Our target is an IrrE N-terminal-like domain-containing protein from Moraxellaceae, or possibly one domain of it. The site is a largely hydrophobic surface of helices, loops and a strand, with some arginines among them.

Here is the target: MAKNDEYVLRGQRVNPMKPSVIELTAKRAMTVMNINKHTLNFMDVFIEDLWNNYRINVEVHDDSEWFGFAEALCDPSTFTISIPNALYSRITKLRDREALYIFFHELGHLLLGHKPALHYSLLPPTKFEDAEWQADFFADVILNRLGWIADKQLKLILE

And here is our starting binder, a nanobody: QVQLVESGGGLVQAGGSLRLSCAASGFTPAPFAYAWFRRAPGKEREFVAAINVLLESTYYADSVKGRFTISRDHAKNTVSLQMNSLRPEDTAVYYCAATRLFQPGLPNPEFYSYWGQGTRVTVSA

A model of the two together, with the target as the first chain:
């Protein structure tokens, strides 16, 4: 059976996860980790508390040491998110929607338990097996629930 | 202030069933995982089952797979262990445990920082 529109993985192939499962996981993370609109005002505190509460490490690197091959990095084996100082400033001082999306995308890799699938499948991959797609959807759910993506930008334009 | 309180232990005949419950309170922030361990007289604690709070993925010791089911009610902040097809070797004190560490220890009790007082299960022949 020939397929002309086979999905091309953007990231690591992982166990498939339905959108509904990712949405539920994101909602639970928001409750457990106290992610709400107040958190957006204190992202520096939120990031520091990731270590204190969960041993999730966020490393902020000098921009001169950041070679620009990615906006952020996640190492699930060490539960570390690495970001350049410029991105950290956009997250904590500017409350930049794109910067928040990048951050919650990386957090999604950790909270969704991303690691290589333990089984080998001969079937073509689907987007539901793509760690990058799953992390994007996770970040979308969080930002939508915080009102950042569509509603907040629209309100700023109309005001 | 953190408390884990087990209930549901008792005496049951072999082949019977029991449901253990663990009520969690005082956690801020909430744990990332819960587990059941057990200790038979004269033996070390052994892992029974664990559940991840975010993903609800479950893990079981080989000795209980297919007979025991761990589940969580996030609304009531309780964790349950349904024990079916009980055998005399399941006789033990059962402990609820919890951890805030993101990667909870699978069978290793040292990764669990919070423990209940235990509930006794006796399975008669």
């Amino acid at each position: 059976m020939a397929k002309n529109d086979e999905y091309v993985l953007r990231g690591q192939r992982v166990n498939p996860m339905k959108p509904s499962v990712i949405e539920l996981t994101a909602k639970r993370a928001m409750t457990v980790m106290n992610i709400n609109k107040h958190t957006l005002n204190f992202m520096d505190v939120f990031i520091e508390d990731l270590w204190n509460n969960y041993r999730i490490n966020v490393e902020v690197h000098d921009d001169s040491e950041w070679f620009g091959f990615a906006e952020a990095l996640c190492d699930p084996s060490t539960f570390t998110i690495s970001i350049p100082n410029a991105l950290y400033s956009r997250i904590t001082k500017l409350r930049d929607r794109e910067a928040l999306y990048i951050f919650f995308h990386e957090l999604g890799h950790l909270l969704l338990g991303h690691k290589p699938a333990l089984h080998y499948s001969l079937l073509p991959p689907t987007k539901f097996e793509d760690a990058e797609w799953q992390a994007d959807f996770f970040a979308d759910v969080i930002l939508n629930r915080l009102g950042w993506i569509a509603d907040k930008q629209l309100k700023l334009i109309l005001e | 202030q953190v408390q884990l309180v087990e209930s549901g232990g008792g005496l049951v005949q072999a082949g019977g069933s029991l449901r253990l419950s663990c009520a969690a309170s005082g956690f801020t922030p909430a744990p990332f995982a819960y587990a059941w361990f057990r200790r038979a007289p004269g033996k070390e604690r052994e892992f029974v089952a664990a559940i991840n709070v975010l993903l609800e993925s479950t893990y079981y010791a080989d000795s209980v797979k297919g007979r025991f089911t761990i589940s969580r009610d996030h609304a009531k902040n309780t964790v349950s262990l349904q024990m079916n097809s009980l055998r005399p070797e399941d006789t033990a004190v059962y402990y609820c445990a919890a951890t805030r560490l993101f990667q909870p220890g699978l069978p290793n009790p040292e990764f669990y920082s919070y423990w209940g007082q235990g509930t006794r299960v006796t399975v008669s022949a």

All the structures and binding effects I describe are computed, and none has been tested experimentally. Numbering is sequential along each chain, with no antibody scheme, and mutations always belong to the binder.

We begin in CDR3 with Phe102Ala. The phenylalanine rests against the target's Ile56, Phe79, Leu110 and Leu111, while its backbone hydrogen-bonds to that of target Tyr54. Phe102Ala is predicted to improve binding, and it becomes the current lead. Alanine keeps the hydrogen bond and the contacts with Ile56 and Phe79, and the binder's Phe32 now reaches target Leu111. Perhaps a small side chain lets the loops settle more comfortably.

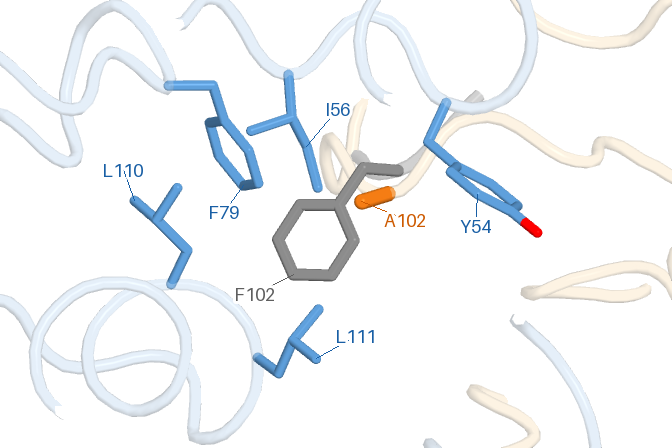
Phe102Ala, with the old side chain gray, the new one orange, and target Tyr54, Ile56, Phe79, Leu110 and Leu111 blue. In every panel, a dashed line is a polar contact in that particular model; the text follows the consensus of the predictions, so the two can differ.

Next door, Gln103Ile replaces a glutamine that lies against target Phe79. The predicted outcome is a steep decline, so the lead stands. The nanobody can no longer be placed reliably, leaving no contacts to interpret. A stiff, branched side chain may suit this loop poorly.

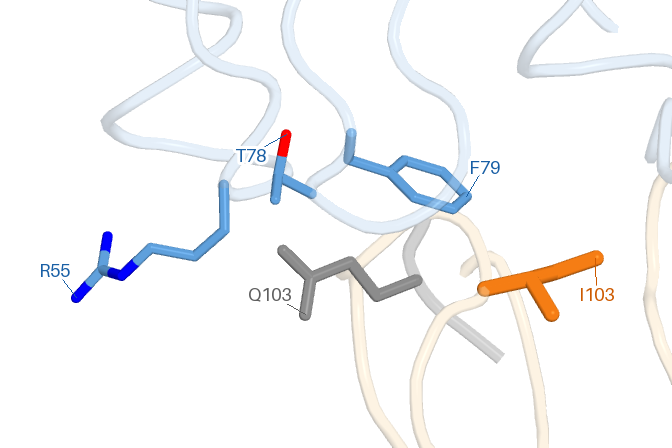
Gln103Ile beside target Arg55, Thr78 and Phe79.

Leu101Asn changes a CDR3 leucine that leans on target Arg55. With this mutation, the binder is expected to bind more tightly, and we carry it forward. Asparagine meets the same arginine, so the contacts don't explain the gain, though a polar amide is plausibly a better neighbor for a charged group.

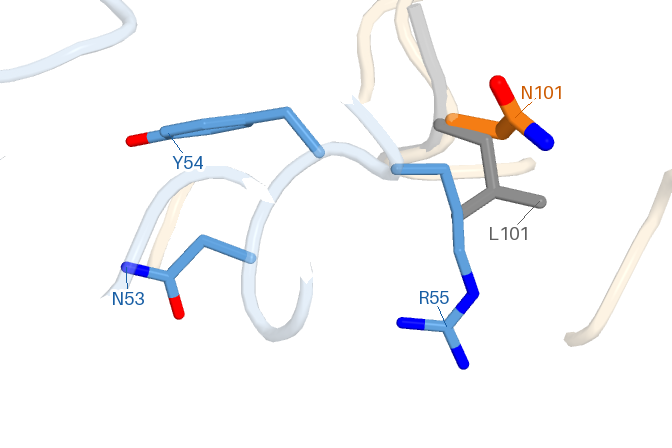
Leu101Asn with target Asn53, Tyr54 and Arg55.

Now take Arg100Trp, where the CDR3 arginine only grazes target Asn53 and Tyr54. As modeled, this seems to hurt binding badly, and we keep the arginine. No dependable bound arrangement emerges. The bulky ring may be hard to accommodate, or the arginine may help shape its loop.

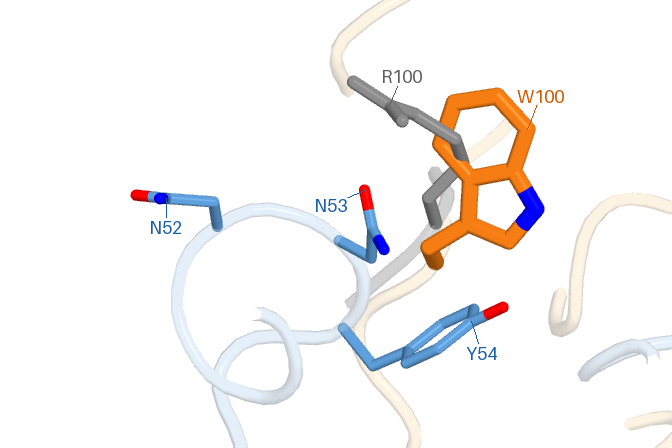
Arg100Trp laid onto the lead's pose, near target Asn52, Asn53 and Tyr54.

The Arg100Tyr variant puts a different aromatic in place of that lightly touching arginine. The computed verdict is an impaired binder, and the lead is unchanged. Tyrosine does settle against target Tyr54, but the binder's Pro29 trades Tyr54 for target Val32. The new contact may simply displace an old one, while giving up whatever arginine contributes.

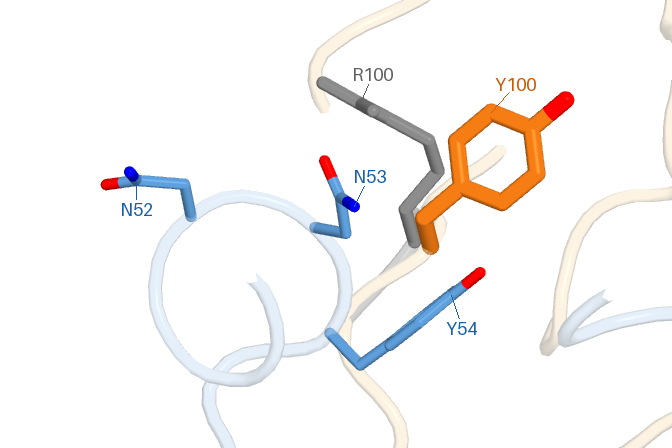
Arg100Tyr with target Asn52, Asn53 and Tyr54.

What about Pro29Asn together with Arg100Trp? The proline, in CDR1, sits against target Asn53 and Tyr54, the same residues the arginine brushes. If I had to sum up the prediction, it'd be much worse, and neither mutation is kept. There is no trustworthy complex to inspect. Tryptophan alone has a similar effect, so we learn little about the asparagine.

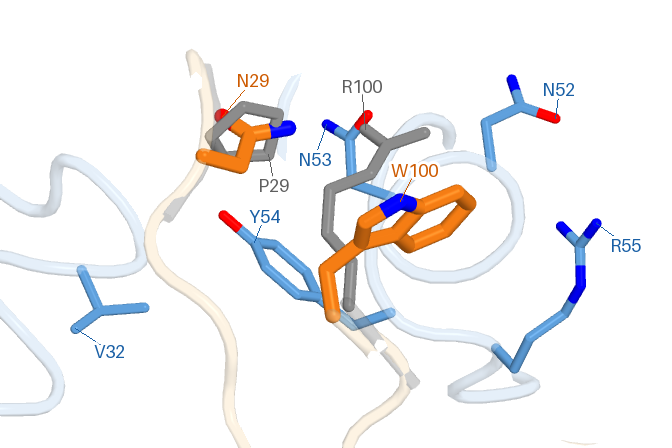
Pro29Asn and Arg100Trp with target Val32, Asn52, Asn53, Tyr54 and Arg55.

Another pairing is Pro31Ile with Arg100Trp. This CDR1 proline just skims target Val32, as the arginine skims Asn53 and Tyr54. The pair is predicted to impair binding severely, so we stay with the current lead. Again the binder's placement is uncertain, and the tryptophan could account for that by itself.

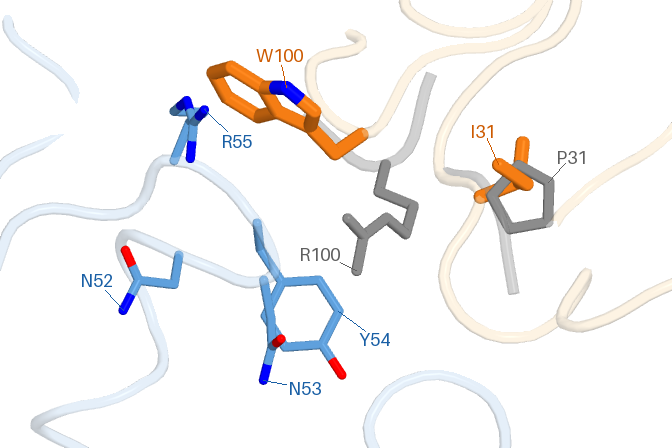
Pro31Ile and Arg100Trp laid onto the lead's pose, near target Asn52, Asn53, Tyr54 and Arg55.

Still in CDR1, Ala30Ser adds a hydroxyl to an alanine in faint contact with target Val32. The modeled outcome is essentially no change, and alanine stays. Serine engages Val32 more fully, but a hydroxyl presumably has little to offer a hydrocarbon side chain.

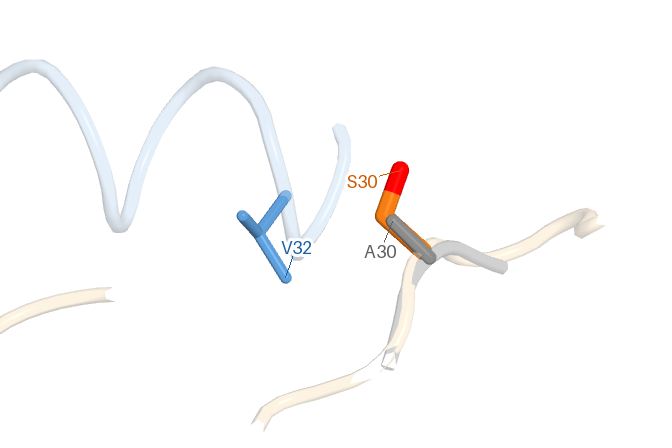
Ala30Ser beside target Val32.

Over in CDR2 we have Leu54Ile. The leucine nestles among target Arg28, Ala29, Val32 and Leu111, and its backbone hydrogen-bonds to Arg28. With isoleucine, the binder is expected to bind about as tightly, and the lead keeps leucine. The hydrogen bond survives, as does packing with Ala29 and Val32, while packing with Arg28 and Leu111 goes. The binder's Gln103 gains a hydrogen bond to the backbone of target Arg55, which may compensate.

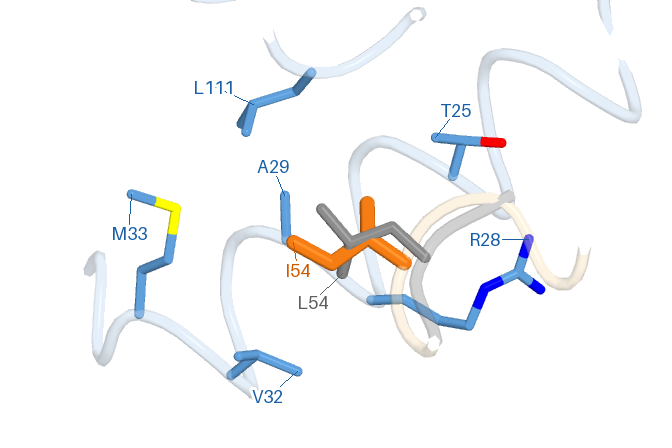
Leu54Ile among target Thr25, Arg28, Ala29, Val32, Met33 and Leu111.

The next variant combines Glu56Asp with the reversion Ala102Phe. The CDR2 glutamate lies along target Arg28 and forms a salt bridge with it, while the alanine touches target Ile56 and Phe79 and has its backbone bond to Tyr54. Together the mutations seem to hurt predicted binding, and the variant is set aside. Aspartate retains the salt bridge without the packing, and phenylalanine adds packing with target Tyr54, Leu110 and Leu111. Given our earlier comparison at 102, I suspect the ring, despite its broader contact.

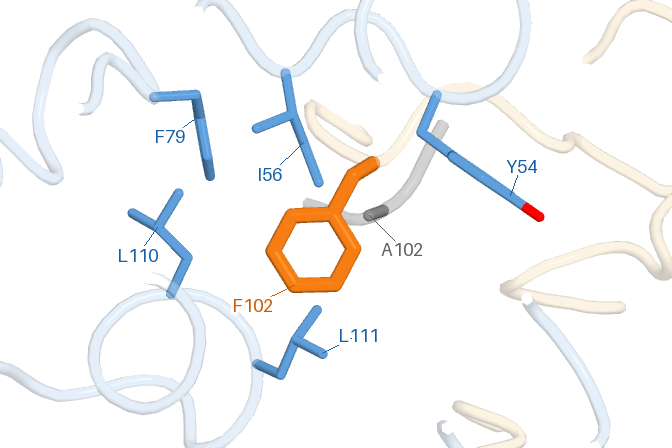
Ala102Phe with target Tyr54, Ile56, Phe79, Leu110 and Leu111.

Val53Leu lengthens a CDR2 side chain that scarcely reaches target Arg28 and Val32. The computed verdict is a roughly equivalent binder, so valine remains. Leucine brushes only Arg28. Meanwhile the binder's Leu54 lets go of target Val32, and its Pro29 shifts there from target Tyr54. These rearrangements apparently balance out.

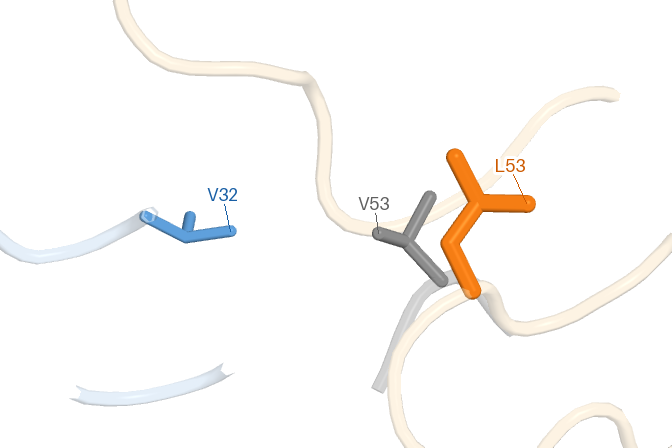
Val53Leu near target Val32.

Now consider Phe32Met with Leu54Gln. The CDR1 phenylalanine presses on target Val32, Met33 and Tyr54, and the leucine covers the adjoining Arg28, Ala29, Val32 and Leu111. In short, the prediction is far worse, and the lead holds. No convincing binding geometry is found. Losing a ring and introducing a polar amide could spoil the fit to this hydrophobic patch, but we can't separate the two effects.

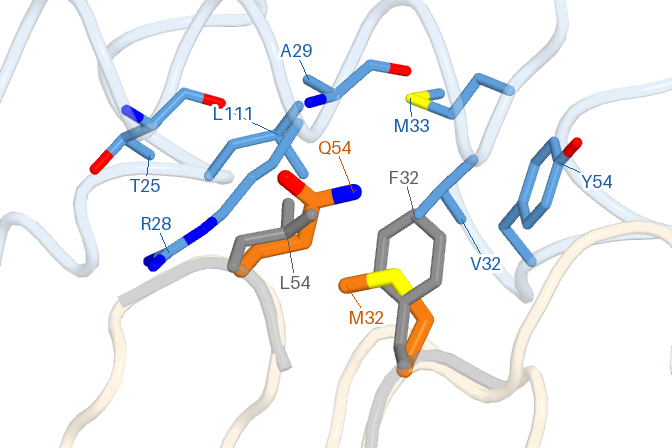
Phe32Met and Leu54Gln laid onto the lead's pose, with target Thr25, Arg28, Ala29, Val32, Met33, Tyr54 and Leu111.

Two familiar mutations come together in Pro29Asn with Glu56Asp. Recall that the proline contacts target Asn53 and Tyr54, and the glutamate pairs with target Arg28. This combination is predicted to improve binding, and both mutations enter the current lead. Asparagine leaves the proline's partners and only grazes target Asn34. Aspartate keeps the salt bridge, and the binder's Gln103 gains a hydrogen bond to the backbone of target Arg55. The loops may be seating themselves better, although neither mutation is tested alone, so neither gets the credit.

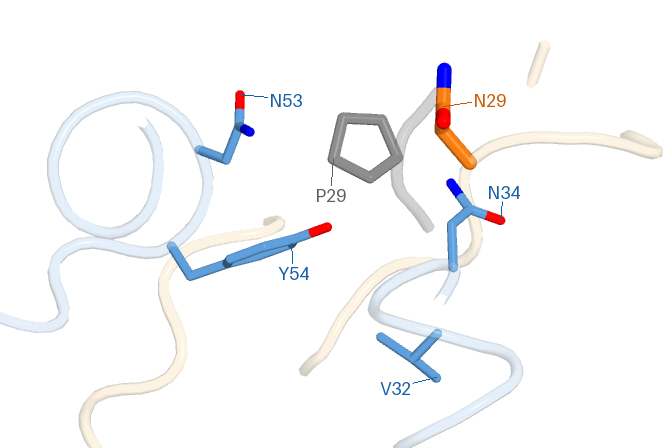
Pro29Asn with target Val32, Asn34, Asn53 and Tyr54.

On that lead, Pro31Asp replaces the proline that lightly touches target Val32. The predicted outcome is a large decline, and proline is retained. The complex is too uncertain for contacts to tell us why. Proline's rigidity may support CDR1, or a negative charge may be unwelcome near a hydrophobic surface.

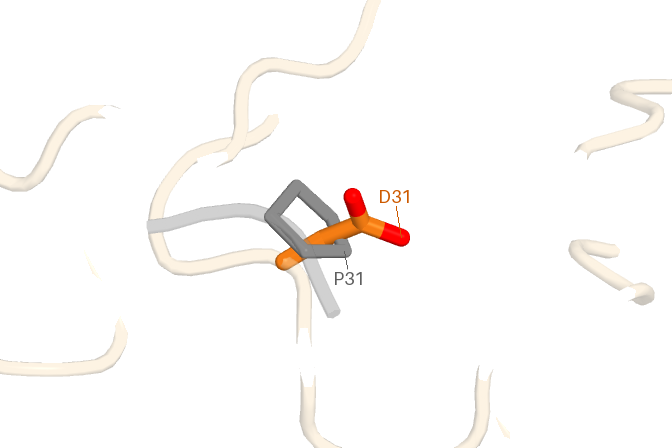
Pro31Asp laid onto the lead's pose, with no target residue close enough to be drawn.

Asp56Thr puts a neutral side chain where aspartate forms its salt bridge with target Arg28. With this mutation, the binder is expected to bind less tightly, so aspartate stays. Threonine hardly reaches the arginine. The binder's Leu55 also loses contact with target Thr25, and its Gln103 loses the bond to target Arg55. A like-charge approach between binder Arg72 and target Arg28 disappears too, but that relief apparently doesn't cover the losses.

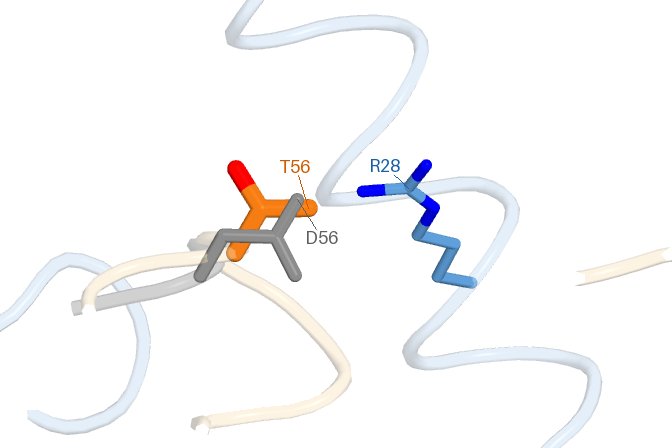
Asp56Thr beside target Arg28.

So the best design overall carries Pro29Asn, Glu56Asp, Leu101Asn and Phe102Ala. It is predicted to be far better than our starting nanobody, with moderate confidence in the modeled interface.

Here is its sequence: QVQLVESGGGLVQAGGSLRLSCAASGFTNAPFAYAWFRRAPGKEREFVAAINVLLDSTYYADSVKGRFTISRDHAKNTVSLQMNSLRPEDTAVYYCAATRNAQPGLPNPEFYSYWGQGTRVTVSA

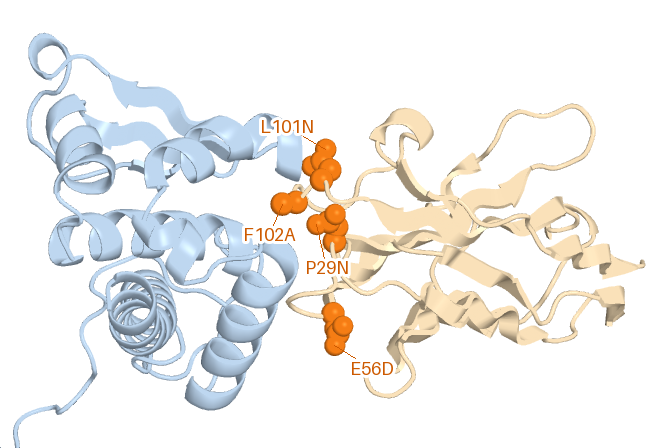
The final complex, with the target pale blue, the binder pale orange, and side chains that differ from the start as orange spheres.

What does this target want from a binder? The predictions favor hydrophobic cover for its helices: binder Phe32 against target Val32, Met33, Tyr54 and Leu111, leucine or isoleucine at binder position 54 over target Ala29, and binder Leu55 against target Met17, Thr25 and Leu112. They favor an acidic side chain at binder position 56 to pair with target Arg28, which also hydrogen-bonds to the binder's Leu54 backbone and framework His74.

In CDR3, they favor a polar asparagine at 101 beside target Arg55, a small alanine at 102 with its backbone bonded to target Tyr54, and glutamine at 103 against target Phe79.

They argue against aromatics at binder position 100, phenylalanine at 102, isoleucine at 103, aspartate at 31, threonine at 56, and methionine at 32 combined with glutamine at 54. Notice that broader contact need not mean better predicted binding, and that binder residues with very little contact, such as Pro31 and Arg100, can still be worth keeping.